# Substitutions in a nanobody against a Streptomyces alpha/beta fold hydrolase

The target was an alpha/beta fold hydrolase from Streptomyces.

Target sequence: MAFYVTQGNGSTIVLDSGGGEDSSQWKDIVPRLHAATGATVITYDRAGLGKSDVVPGAWKVESAVSNLKAGLKKLGVTKDVTLVSHSQAGEIANYLAQDNPEMLSGAVLVDANLPQFFTDEEIPRLVAGTQPEVDAAKRDPEKPENRQLISTAEGFAAAHQAFHKVVWPASVPVTVMVSERTPFARSPEDAQRWRDAAAAFAQEAPNRTLVTAKGTSHEVPTDRPDLVIKEIEAAFAAQQ

Starting nanobody, numbered sequentially along the chain: EVQLVESGGGLVQAGGSLRLSCVASGIDLETTLPAWYRQPPGNERDWVATIYKDKTAYADSVKGRFTVSRDNAKNTLYLQMNSLEPEDTATYYCWDYDNNIWGQGTLVTVSS

Predicted starting complex, target first:
Amino acid sequence: MAFYVTQGNGSTIVLDSGGGEDSSQWKDIVPRLHAATGATVITYDRAGLGKSDVVPGAWKVESAVSNLKAGLKKLGVTKDVTLVSHSQAGEIANYLAQDNPEMLSGAVLVDANLPQFFTDEEIPRLVAGTQPEVDAAKRDPEKPENRQLISTAEGFAAAHQAFHKVVWPASVPVTVMVSERTPFARSPEDAQRWRDAAAAFAQEAPNRTLVTAKGTSHEVPTDRPDLVIKEIEAAFAAQQ
Amino acid sequence: EVQLVESGGGLVQAGGSLRLSCVASGIDLETTLPAWYRQPPGNERDWVATIYKDKTAYADSVKGRFTVSRDNAKNTLYLQMNSLEPEDTATYYCWDYDNNIWGQGTLVTVSS
């Protein structure tokens, strides 16, 4: 996988992009975050995105976690990580934190997928609600975003039933940012379930902070990059 | 067309001071993210200092001794280096993140 490093001091901030996005999602945030914190800042392209090789078949979160761990290990990054994850990358973050809490000094989950959202009731609604977009993507499957959507849709229900059971460790502090409009602007019920899941996640331990990103769509890093930087800087400073 | 040109390197005794300059052409340093790096003899290139708007960041090894600044009217990045030590001996490079360009470097030698 392709990794991009902005060298700083020893503590590391890792930014993980939303579904269908490569590392360029963070290009305007990376340098400002480095200047604000002095940290080493790392971005990367997940499999099938940006300059990383395409991997055929259903998207497997276990492989995504393993690949991120292996890449960070090759860079000498095995502890003192502040992990920043947008949207779908929240699934990677939750599995990584559950299985490797010693790597993380903290995290910022930016309008991220959380286990609390993917209930037995919500999963079939998501499958049904996204099917037209998946069908459209299958008509032009060579586009990177379409490959990701198709790959994610394959086995979606089973994958998210498993994700619902993942537990964020109490030892790892986390800031949860939730967008004002949510990814479900056309479904008030799903929008509220998204907000409720963020609130429930934040309430599960005292070292968790909930931040509502006012004036944003789901694209919080694009809509309010200064707010994202502020919350990352605060999370990073708290762990120094 | 985009170019960064460093100057101000030289030989200096330990405890001395130097000021490095990096003149940019083809880009506007006010709106980009310039930084200083250095490469000690036989070693990899290490980050030294970054400036972005009102914020500066420094490698731990140079904090309190080095100051990065920018003169927007001259489109020039500076590195004021005080209390120099032999370990500061390196080729110093100007770099711009937004354009991913490097200057040619300027050699600083700090003698005992």

All structures and binding effects described here were predicted by computation, and none was measured.

## Y97M

Y97M, in the binder's CDR3, was a predicted loss. The tyrosine had rested against target V30 and P31, whereas the methionine variant could not be placed reliably on the target. A flat ring may suit this nonpolar patch better than a flexible chain. The starting design remained the current lead.

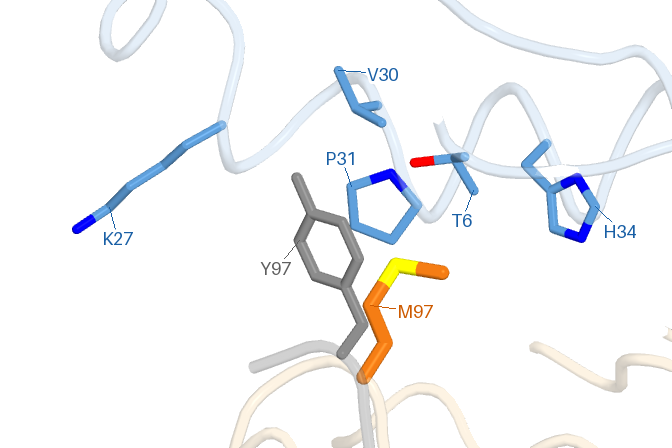
Y97M beside target V30, P31 and H34, with the old side chain in gray, the new one in orange and target residues in blue. Each close-up shows one of several predicted models, with close polar atoms joined by dashes; a bond that most other predictions lack is treated as absent in the text.

## A57Q

The CDR2 substitution A57Q ranked far better than the current lead. Alanine had contacted only target A35, in a helix. Glutamine kept that contact, hydrogen-bonded to the A35 backbone and reached target G38 in the following loop. Its length and neutral amide probably suited the exposed backbone at the helix end. Elsewhere, binder Y37 gained packing and a hydrogen bond with target Q7, while binder W47 lost its hydrogen bond to target H34. A57Q was carried forward.

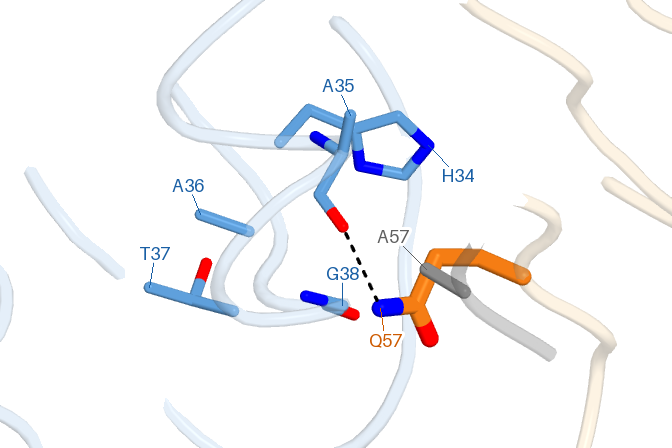
A57Q and the target segment from H34 to G38.

## A59W

A59W, also in CDR2, was expected to hurt considerably. Alanine had only grazed target N9, and with tryptophan the binding mode became uncertain. The neighbouring binder residues Y58 and D60 both hydrogen-bonded to N9, so a bulky ring between them may have disturbed that close approach. Alanine stayed.

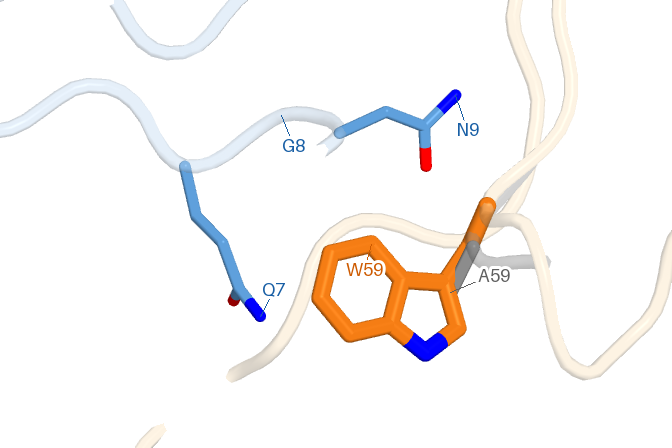
A59W near target Q7, G8 and N9.

## D98N

With D98N, in CDR3, the design ranked better. The aspartate had made marginal contact with target K27, the asparagine found no lasting partner, and binder W95 lost its packing against target T6. These contacts did not explain the gain. The current lead now carried A57Q + D98N.

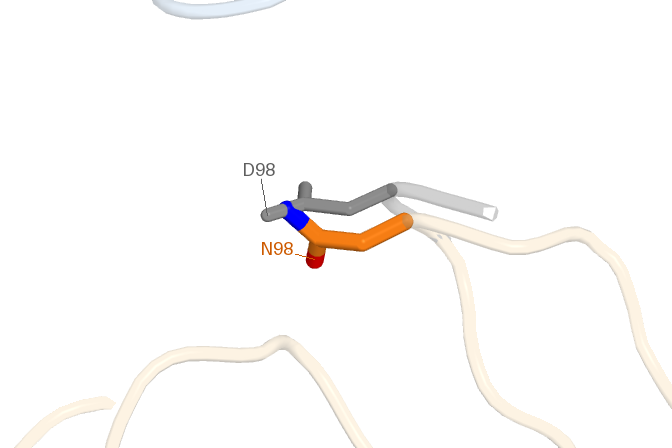
D98N in the binder, with no target residue near enough to be drawn.

## A59W on the A57Q + D98N background

Tried on this background, A59W ranked far worse. Like alanine, the tryptophan only brushed target N9, and the binder shifted on the target. The added bulk seemed to displace the binder without supplying a useful contact, and it was not kept.

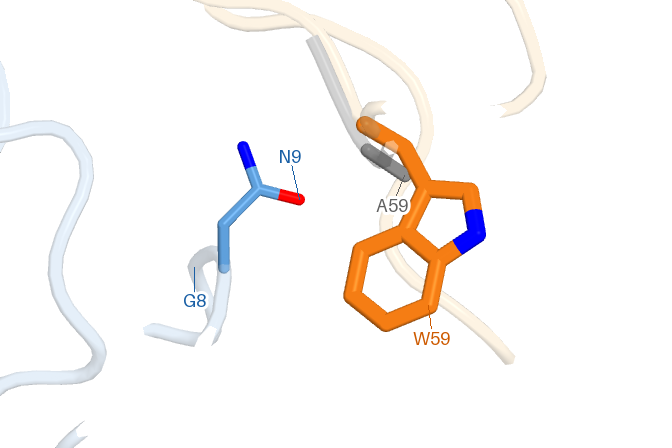
A59W next to target G8 and N9.

## Q57D

Q57D brought a large predicted loss. Glutamine had bonded to the backbone of target A35 and lain against A35 and G38, but the aspartate variant had no dependable placement. Aspartate is shorter and charged, and cannot donate a hydrogen bond to a backbone carbonyl, any of which could have mattered. Glutamine was retained.

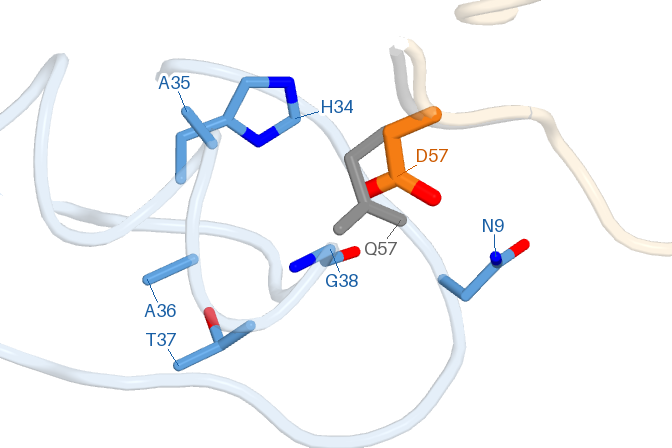
Q57D overlaid on the earlier pose, with target N9 and H34 to G38.

## K55Y + Q57F + Y97L

The combination K55Y + Q57F + Y97L ranked far worse and was dropped. In the current lead, K55 only skimmed target A35, whereas Q57 bonded to its backbone. Binder Y97 covered target V30 and P31 and by now also bonded to the backbone of target K27. Neither phenylalanine nor leucine can make such side-chain hydrogen bonds, but the new complex was poorly defined and no single substitution could be blamed.

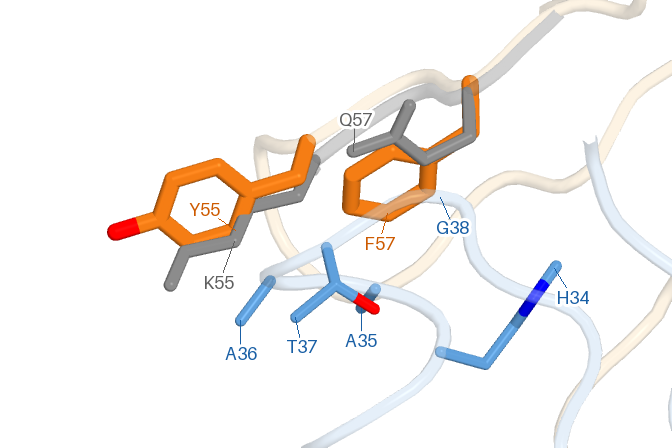
Q57F and K55Y overlaid on the earlier pose, beside target H34 to G38.

## Q57W

A large loss was predicted for Q57W, leaving the current lead unchanged. Where glutamine had fitted against target A35 and G38, tryptophan gave no trustworthy arrangement. Its ring can donate a hydrogen bond, but was perhaps too large and rigid to do so at this helix end.

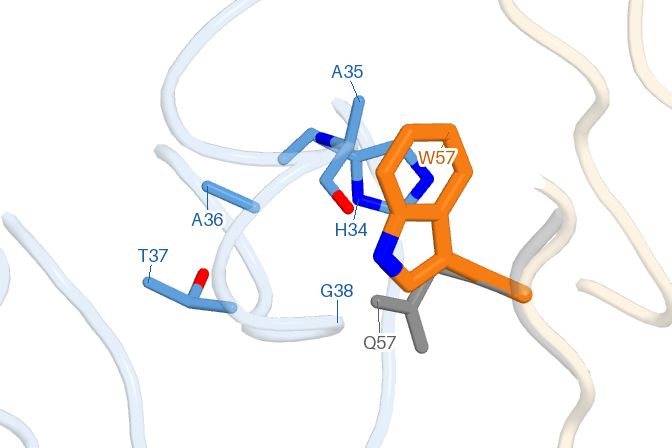
Q57W superposed on the earlier pose, near target H34 to G38.

## Y58S

Y58S, in CDR2, left the ranking essentially unchanged. Both residues hydrogen-bonded to target N9 through their own backbone, which probably explained why the ring was dispensable. Binder N98 gained a backbone hydrogen bond to target K27 without evident benefit. The current lead kept Y58.

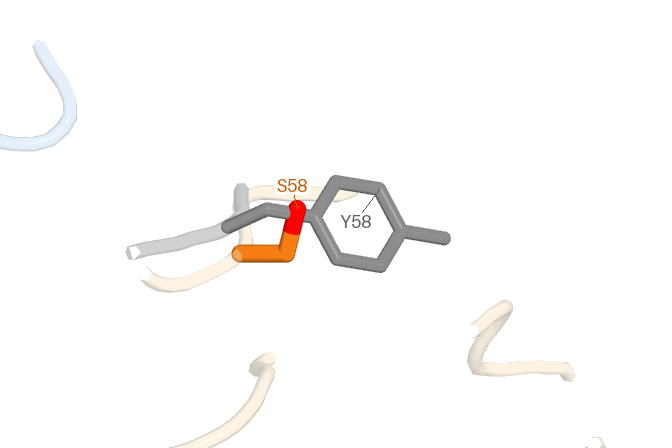
Y58S in the binder, with no target residue close enough to show.

## Q57Y + A59Q + Y97F

Together, Q57Y + A59Q + Y97F were expected to hurt badly. They removed the amide that bonded to target A35, enlarged the residue beside target N9 and deleted the hydroxyl that bonded to target K27. Phenylalanine preserved a ring for target V30 and P31, yet the binder's position was uncertain. The effects could not be separated, and none of the substitutions was kept.

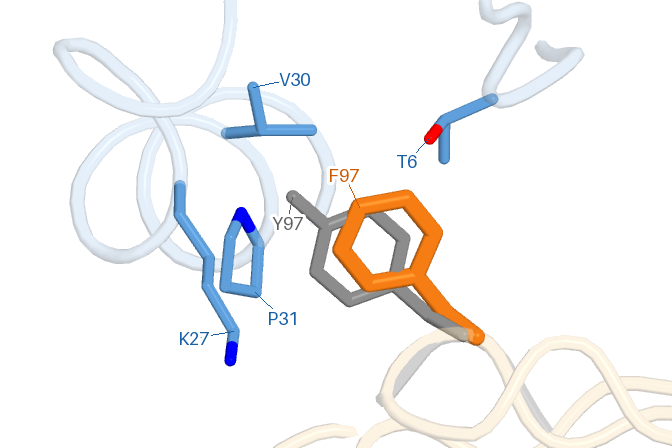
Y97F overlaid on the earlier pose, with target T6, K27, V30 and P31.

## T31S + K55N + Q57F

The variant T31S + K55N + Q57F ranked far below the current lead and was set aside. Its own contacts could not be assigned with confidence. Beforehand, binder T31 in CDR1 had lacked a stable partner and K55 had scarcely reached target A35. Replacing the well-engaged Q57 was therefore the likeliest cause, although this variant did not isolate it.

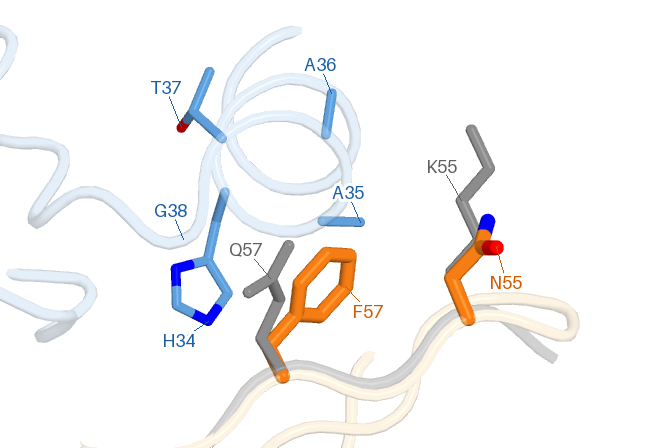
Q57F and K55N superposed on the earlier pose, beside target H34 to G38.

## Q57F

On its own, Q57F was a large predicted loss and was not adopted. Glutamine's contacts with target A35 and G38 gave way to an ill-defined complex. This substitution could thus have sufficed to spoil both combinations containing it, and a hydrophobic ring appeared to be no replacement for the amide.

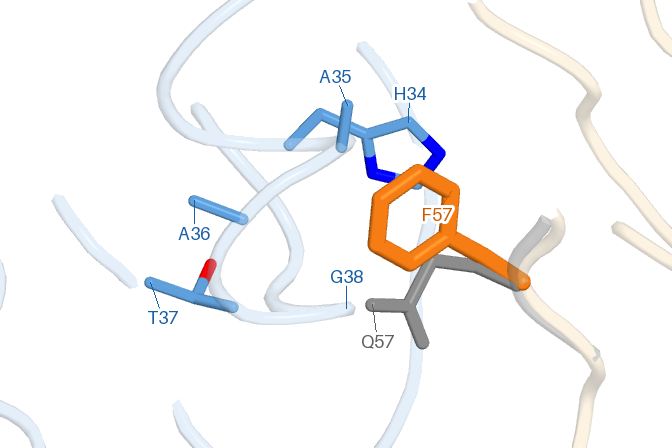
Q57F overlaid on the earlier pose, near target H34 to G38.

## L33F + T50R + Y52L

L33F + T50R + Y52L, spanning CDR1 and CDR2, ranked far worse. The original residues all faced the target helix: L33 met target P31 and H34, T50 hydrogen-bonded to H34, and Y52 lay across target P31, R32 and A35. No reliable complex emerged for the variant. Crowding by phenylalanine or arginine and loss of the tyrosine were all plausible causes. The current lead stood.

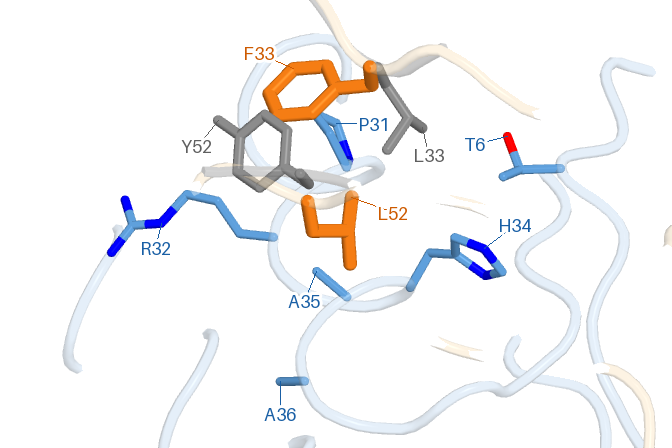
L33F and Y52L overlaid on the earlier pose, with target P31, R32, H34 and A35.

## Y52D

Y52D was expected to hurt greatly. Aspartate still touched target A35 but lost the tyrosine's contacts with P31 and R32, and binder L33 came away from target H34. No salt bridge to R32 formed, suggesting that the ring's reach and surface mattered more here than an opposite charge. Tyrosine stayed.

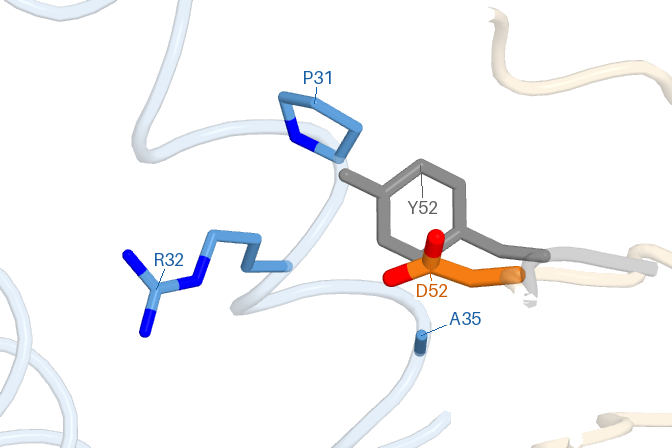
Y52D beside target P31, R32 and A35.

## W95T

For W95T, in CDR3, the prediction was a large loss. Tryptophan had made only slight contact with target T6, yet the threonine variant could not be positioned with confidence. So small a contact did not explain the result; the ring may instead have supported the shape of CDR3. W95 was retained.

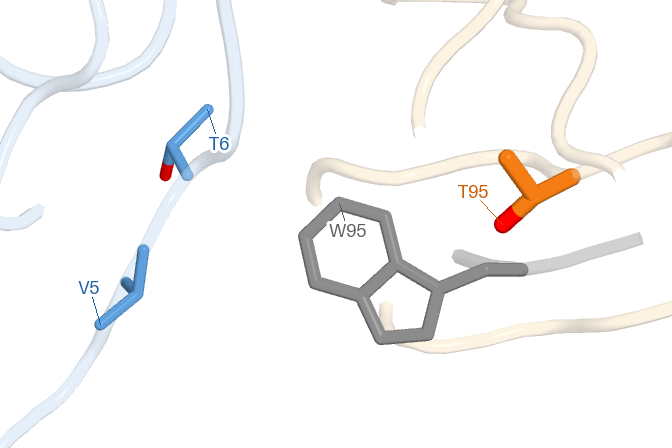
W95T near target V5 and T6.

## L33V + A59G + N98D

L33V + A59G + N98D gave a large predicted gain and became the current lead. Valine contacted target P31 and R32, where leucine had met P31 and H34. Glycine, like alanine, only grazed target N9. Unlike the unpartnered asparagine, the restored D98 formed a salt bridge with target R32, despite lying near the like-charged target D28.

Binder W47 regained its hydrogen bond to target H34, and binder T50 reached target A35. Binder Y52 gained a hydrogen bond to R32 while leaving P31, and binder Y37 lost its hold on target Q7. The smaller residues at 33 and 59 may have let the binder settle around R32, giving aspartate a role it had lacked when D98N ranked better. No substitution could be credited individually.

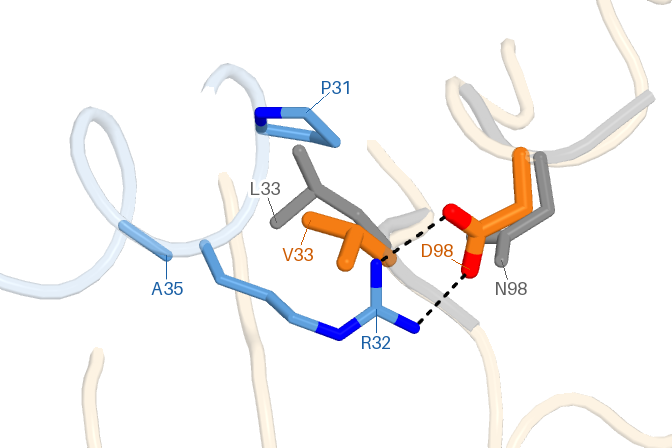
L33V and N98D with target P31, R32 and A35, the old binder overlaid on the new pose.

## L33V + A57Q + A59G and the preferences of the target

The best design overall differed from the start by L33V + A57Q + A59G. It ranked far better than the starting nanobody, and its interface was predicted with confidence.

Final sequence: EVQLVESGGGLVQAGGSLRLSCVASGIDLETTVPAWYRQPPGNERDWVATIYKDKTQYGDSVKGRFTVSRDNAKNTLYLQMNSLEPEDTATYYCWDYDNNIWGQGTLVTVSS

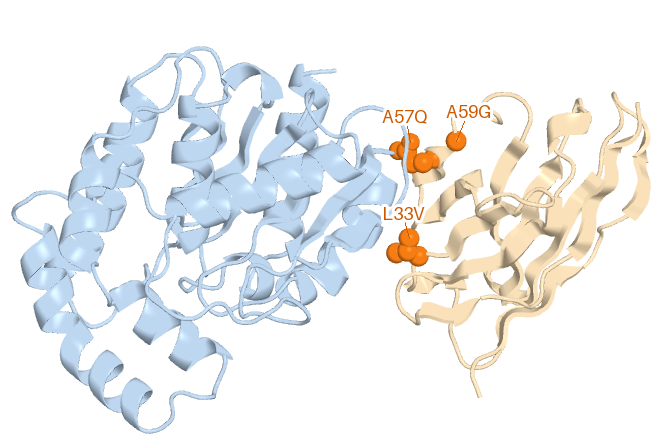
The whole final complex, with the target in pale blue, the binder in pale orange and side chains that differ from the start as orange spheres.

The predictions favored a binder that engaged both the target helix around P31 to A36 and the target loop from Q7 to N9. The clearest preference was for glutamine at binder position 57, whose amide finally bonded to the backbones of target A35 and A36. Along the helix, binder T50 and Y97 hydrogen-bonded to target H34, with the Y97 ring also covering target T6 and P31. Target R32 was met by the binder's small hydrophobic V33, aromatic Y52 and acidic D98, while binder K55 paired with target E233.

At the loop, framework residues W47 and D60 held target Q7 to N9. Binder position 58 contributed through its backbone and tolerated serine, and position 59 was best kept small.

The predictions disfavored aspartate or aromatic residues at binder position 57, tryptophan at 59, aspartate at 52, methionine at 97 and threonine in place of W95. Aspartate at 98 appeared favorable only in the setting where it could reach target R32.